The target was an AAA+ ATPase domain-containing protein.

Target sequence: MRPAALLITGPPGSGKTTAVLRIIESLRDARPAGFYTAEVRERGVRTGFDLVSLSGRRQILARTGMKGPRVGKYGVDVAGLEAFLGDPEALPEGAGVIIVDEIGKMECLSPRFRTYLMHILDSGVFVIATIALRGDTFIESIKKRPGIVLRTLTRENRDLLVPELVLESRRLAGAGDLRRIS

Starting minibinder sequence: QPLSKRALERIAREILRKGGDEQRAIARRLLRFLERVPESEADLGFREFVKSQDGDTRPFEELYRRRRQ

All structures and binding effects described here were model predictions, and experiments might show something different.

## Mutant 1: R29->V + F33->L

With R29->V + F33->L, predicted affinity fell far below that of the starting design, the initial reference. In the binder's second helix, R29 had formed a salt bridge with target D159, and F33 had rested on target P163 and E164. The swaps removed a charge and an aromatic ring together, and no reliable binding pose remained.

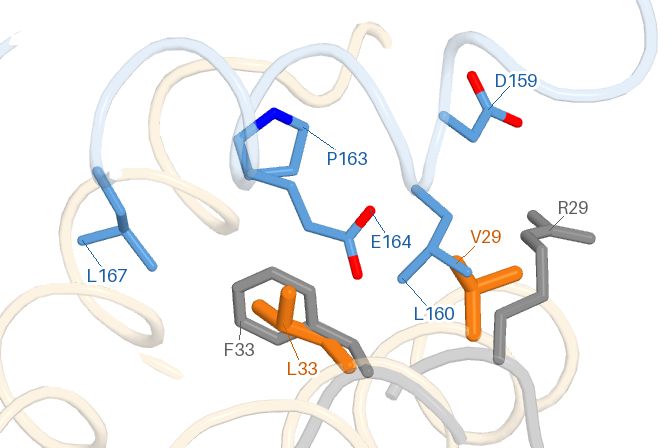
R29->V + F33->L near target D159, P163 and E164, with old side chains gray, new ones orange and target residues blue. Dashes in these pictures mark polar contacts in a single prediction; a bond that most other predictions lack is treated as absent in the text.

## Mutant 2: R29->E + E41->M

R29->E + E41->M ranked far worse. Glutamate put a negative charge where the binder had paired with target D159. In the third helix, methionine could not keep E41's salt bridge to target R171. Either loss might explain why the binding pose became uncertain.

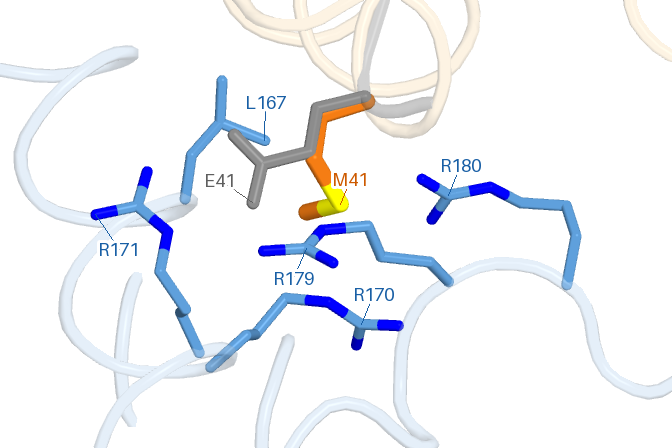
E41->M, overlaid on the reference pose, near target L167 and R171.

## Mutant 3: G45->M + E48->R

Predicted affinity was much lower for G45->M + E48->R, which could not be placed with confidence. Binder G45 had only grazed target P163 and L167, while E48 had lain against P163 and V166. Methionine may have crowded the space between the helices, and arginine may have been repelled by nearby target arginines.

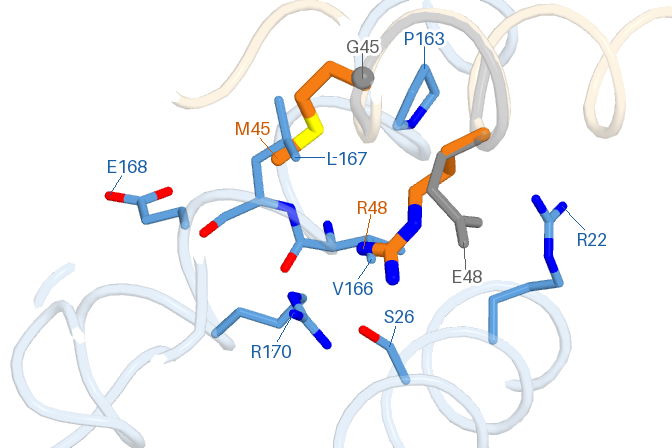
G45->M + E48->R, overlaid on the reference pose, near target R22, P163, V166 and L167.

## Mutant 4: E41->Q + G45->I + Q53->R

E41->Q + G45->I + Q53->R sent predicted affinity sharply down. The swaps neutralized the partner of target R171, added bulk at the glycine and replaced loop residue Q53, which had hydrogen-bonded to the backbone of target D159. Without a dependable pose, their effects could not be separated.

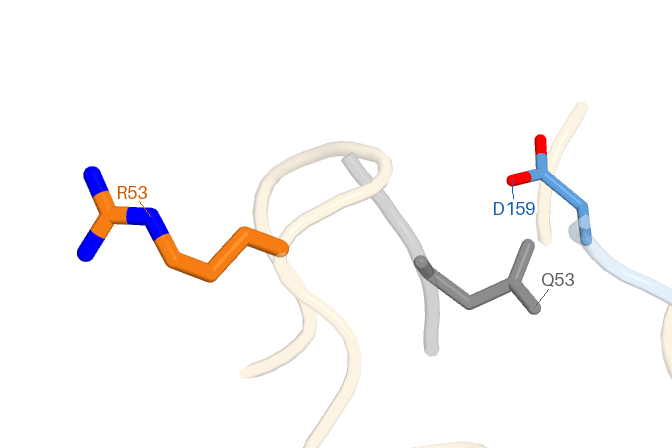
Q53->R, overlaid on the reference pose, beside target D159.

## Mutant 5: R36->E + E41->L + D54->K

The combination R36->E + E41->L + D54->K ranked far below the reference. Binder R36 had paired with target E164, whereas glutamate found no lasting partner. Leucine kept E41's contact with target L167 but lost R171, and binder R29 let go of target D159. Lysine removed D54's like charge near D159 yet scarcely reached it, apparently poor compensation for the broken salt bridges.

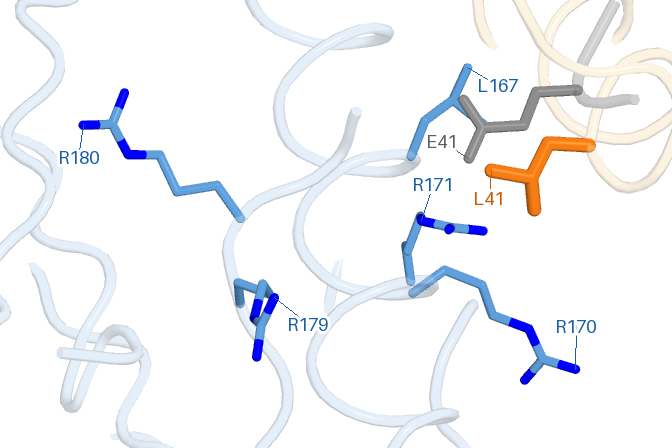
E41->L among target L167, R170 and R171.

## Mutant 6: R29->Y + L44->R + E48->V

For R29->Y + L44->R + E48->V, predicted affinity fell steeply. The binder shifted, and tyrosine made no steady contact in place of R29's salt bridge. Binder L44 had leaned on target L167 and R170, but arginine paired with E164 instead, while valine met P163, E164 and L167. These new contacts evidently did not make up for the original arrangement.

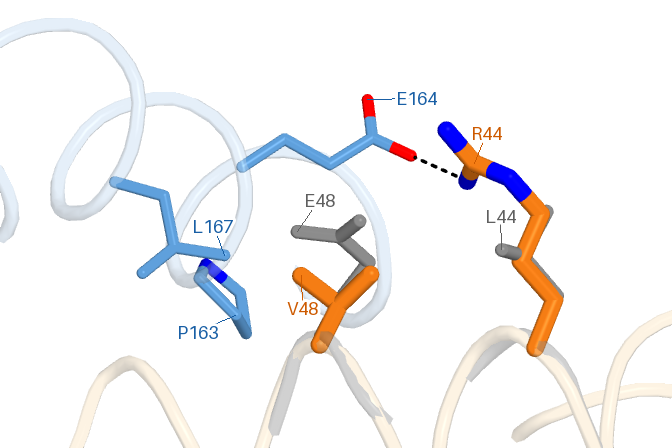
L44->R + E48->V near target P163, E164 and L167, with the old binder overlaid on the new pose.

## Mutant 7: R36->Q + E48->D + K51->R

R36->Q + E48->D + K51->R gave a far lower predicted affinity and no trustworthy pose. Glutamine lacked the charge to pair with target E164, aspartate had less reach toward target P163 and V166, and arginine replaced a lysine lying against target R22. Even these chemically modest swaps were poorly tolerated together.

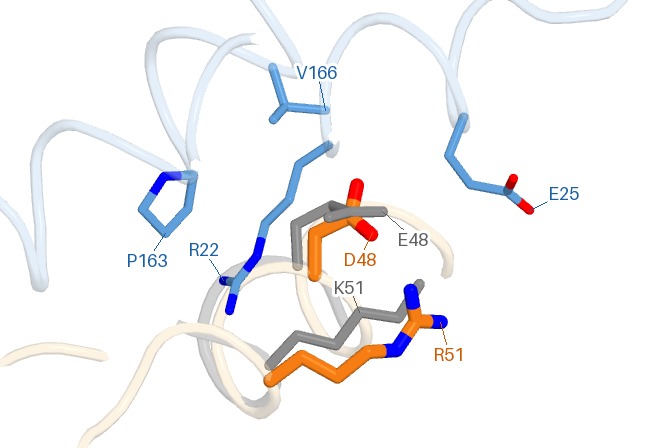
E48->D + K51->R near target R22, P163 and V166.

## Mutant 8: E41->D + E48->L + F49->I

Predicted affinity dropped heavily with E41->D + E48->L + F49->I, and the pose was unresolved. Binder F49 had covered target L160 and P163, which a smaller, branched residue might do less well. The mutant also shortened the acid facing target R171 and removed the charge at binder position 48, so no single cause stood out.

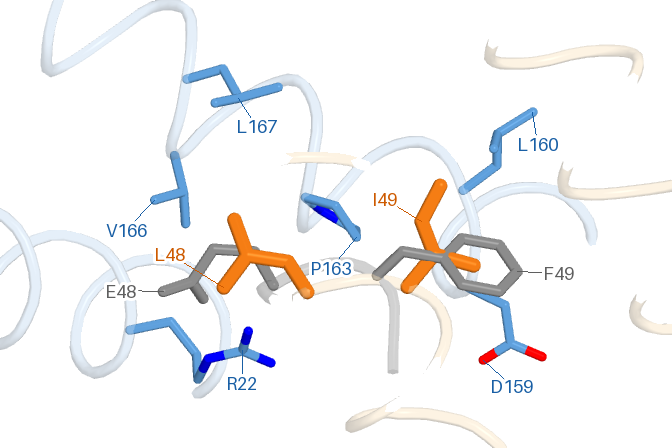
E48->L + F49->I near target L160, P163 and V166.

## Mutant 9: P2->A + S52->V

P2->A + S52->V raised predicted affinity and became the reference. Binder S52, in the third helix, had hydrogen-bonded to target R22 and touched P163. Valine gave up that bond but nestled against D159, V162 and P163, suggesting that this spot suited a small nonpolar group. Binder position 2 had no steady contact in either form, making valine the likelier, though unproven, cause.

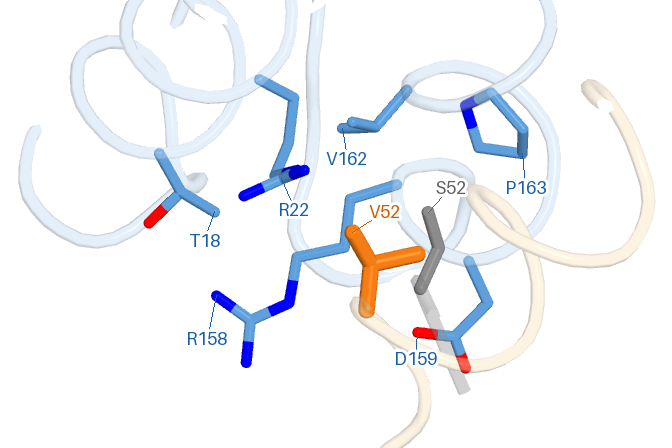
S52->V among target R22, D159, V162 and P163.

## Mutant 10: F33->Y + E48->G

Against the new reference, F33->Y + E48->G ranked far worse and lacked a convincing pose. Binder E48 had by now formed a salt bridge with target R22 while touching P163 and V166. Glycine offered no side chain for either role and tends to weaken helices. Tyrosine also brought a polar hydroxyl to the ring lying on target P163 and E164.

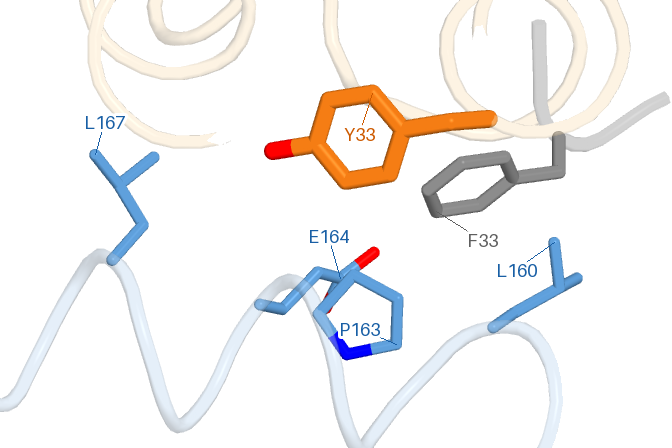
F33->Y near target L160, P163 and E164.

## Mutant 11: F33->V + V37->S + F49->V

Trimming the binder with F33->V + V37->S + F49->V lowered predicted affinity greatly. V33 only brushed the surface that phenylalanine had covered, S37 in the loop hardly reached target L167, and V49 kept target P163 but lost L160. The smaller side chains probably buried too little of this hydrophobic patch.

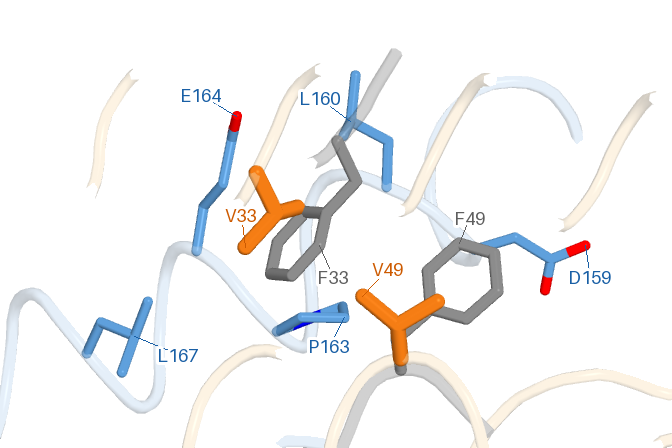
F33->V + F49->V facing target L160, P163 and L167.

## Mutant 12: V37->I + P38->R + S40->E

Predicted affinity rose with V37->I + P38->R + S40->E, and this mutant took over as the reference. Isoleucine kept valine's contact with target L167 using a larger hydrophobic group. Unlike the proline, binder R38 reached target R171, lying against it despite their like charges. Binder position 40 stayed out of contact. Fuller packing by the loop was a plausible explanation, though no swap was tested alone.

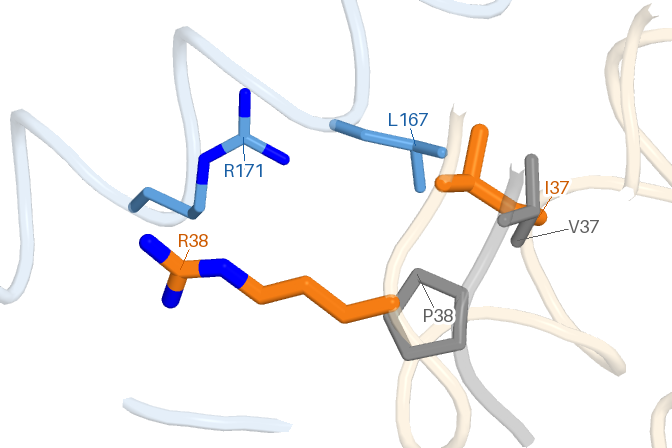
V37->I + P38->R beside target L167 and R171.

## Mutant 13: E22->P + G45->A + E62->D

E22->P + G45->A + E62->D left predicted affinity far lower. Alanine pressed on target L167 more than glycine had, but binder F33 lost L167, and binder F49 moved from target P163 to L160. Binder positions 22 and 62 had no steady contacts before or after. Even a methyl group may have crowded the interface, or proline may have disturbed the second helix.

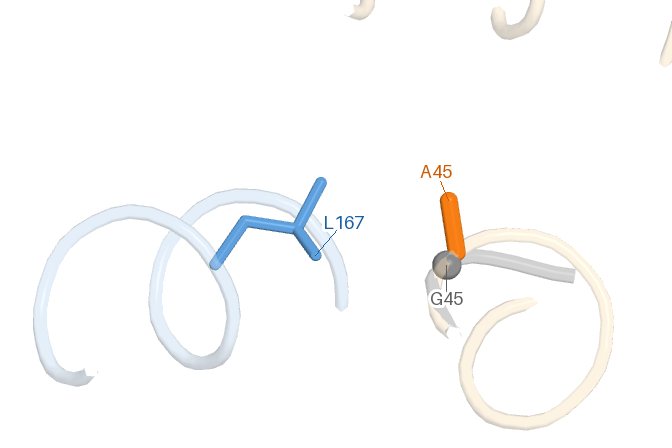
G45->A beside target L167.

## Mutant 14: F49->M + Q53->Y

The pair F49->M + Q53->Y ranked worse than the reference. Methionine touched target L160 as well as P163, while tyrosine rested on target D159 without glutamine's backbone hydrogen bond. Binder E41 also lost its packing against target R171. These losses may have outweighed the added nonpolar contact.

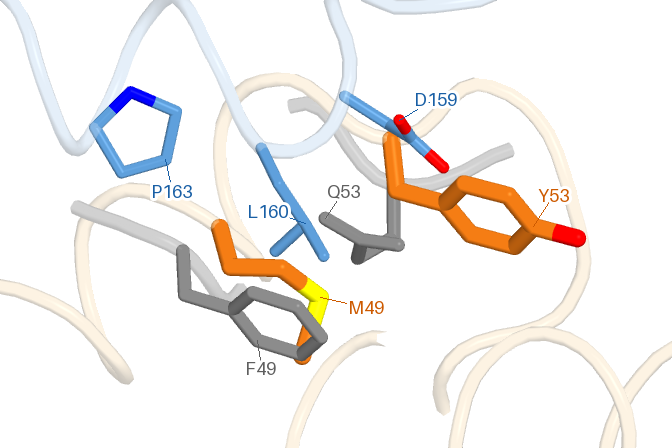
F49->M + Q53->Y near target D159, L160 and P163.

## Mutant 15: E9->R + R32->E + Q53->K

With E9->R + R32->E + Q53->K, predicted affinity was higher, and the mutant became the reference. Lysine traded Q53's backbone hydrogen bond for a salt bridge with target D159. Binder E32 settled on target L160, which R32 had only skimmed, and binder F33 and R36 joined it. Binder R29 gained a hydrogen bond to the backbone of target E156, while R9 remained out of contact. Better charge pairing and coverage of L160 may both have helped, despite some lost packing on L167 and P163.

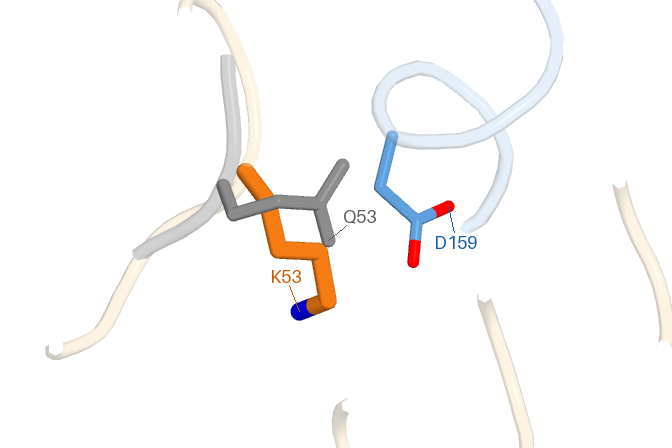
Q53->K beside target D159.

## Mutant 16: F33->Y + L44->W

F33->Y + L44->W caused a large fall in predicted affinity. Binder F33 had covered target L160, P163 and E164, and L44 had met L167 and R170. The pose shifted, and neither replacement held a steady contact, suggesting that at least one larger side chain did not fit.

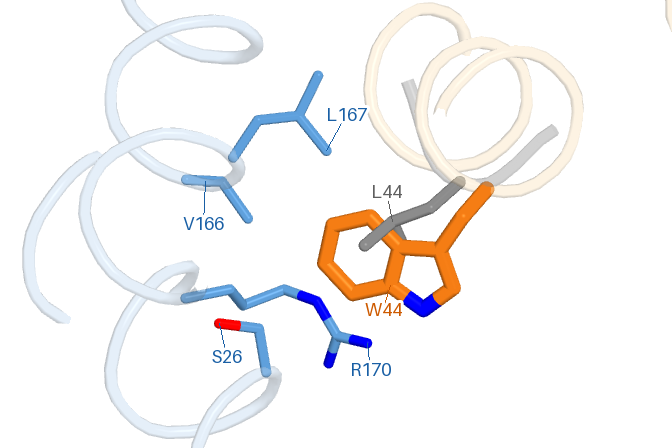
L44->W near target V166, L167 and R170.

## Mutant 17: R29->E + R36->K + D54->G

Predicted affinity was lower after R29->E + R36->K + D54->G. Binder R29 had engaged target E156, D159 and L160, whereas glutamate merely set a like charge near D159. Lysine preserved R36's salt bridge with target E164 but not its packing. Glycine removed the salt bridge that binder D54 had by then formed with target R158. Poorer charge matching probably contributed, and the reference stayed in place.

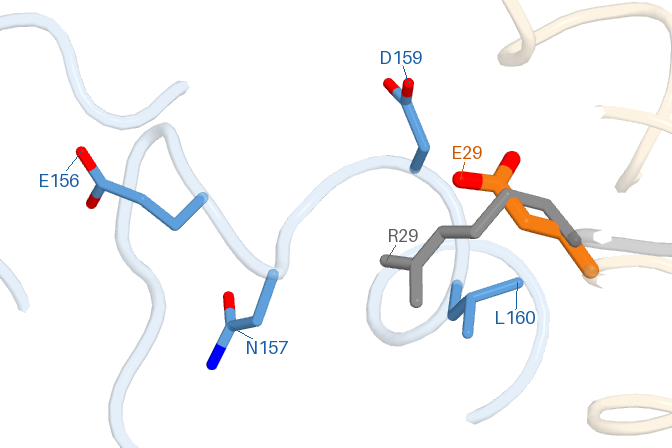
R29->E near target E156, D159 and L160.

## The resulting design

The best design was mutant 15, which also carried the swaps of mutants 9 and 12. It ranked far better than the start and had a confidently predicted interface.

Final sequence: QALSKRALRRIAREILRKGGDEQRAIARRLLEFLERIREEEADLGFREFVKVKDGDTRPFEELYRRRRQ

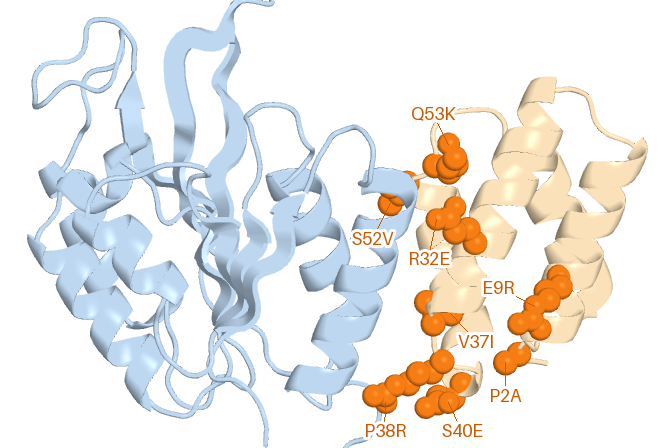
The final complex, with the target pale blue, the binder pale orange and side chains differing from the start shown as orange spheres.

## What the target favored

The predictions favored hydrophobic cover along the target helix bearing L160, V162, P163 and L167. The binder supplied it with phenylalanines at 33 and 49, isoleucine at 37, leucine at 44 and valine at 52, keeping glycine at 45.

Around that patch, the predictions favored complementary charges: binder R29 and K53 for target D159, R36 for E164, E41 for R171, E48 for R22 and D54 for R158. Long side chains at binder positions 32 and 38 added packing against target L160 and R171.

Mutants ranked worse when they removed or reversed the charges at binder positions 29, 36, 41 or 48, replaced either phenylalanine or L44, or put a side chain at 45. Because swaps always came in groups, these patterns were firmer than the verdict on any single residue.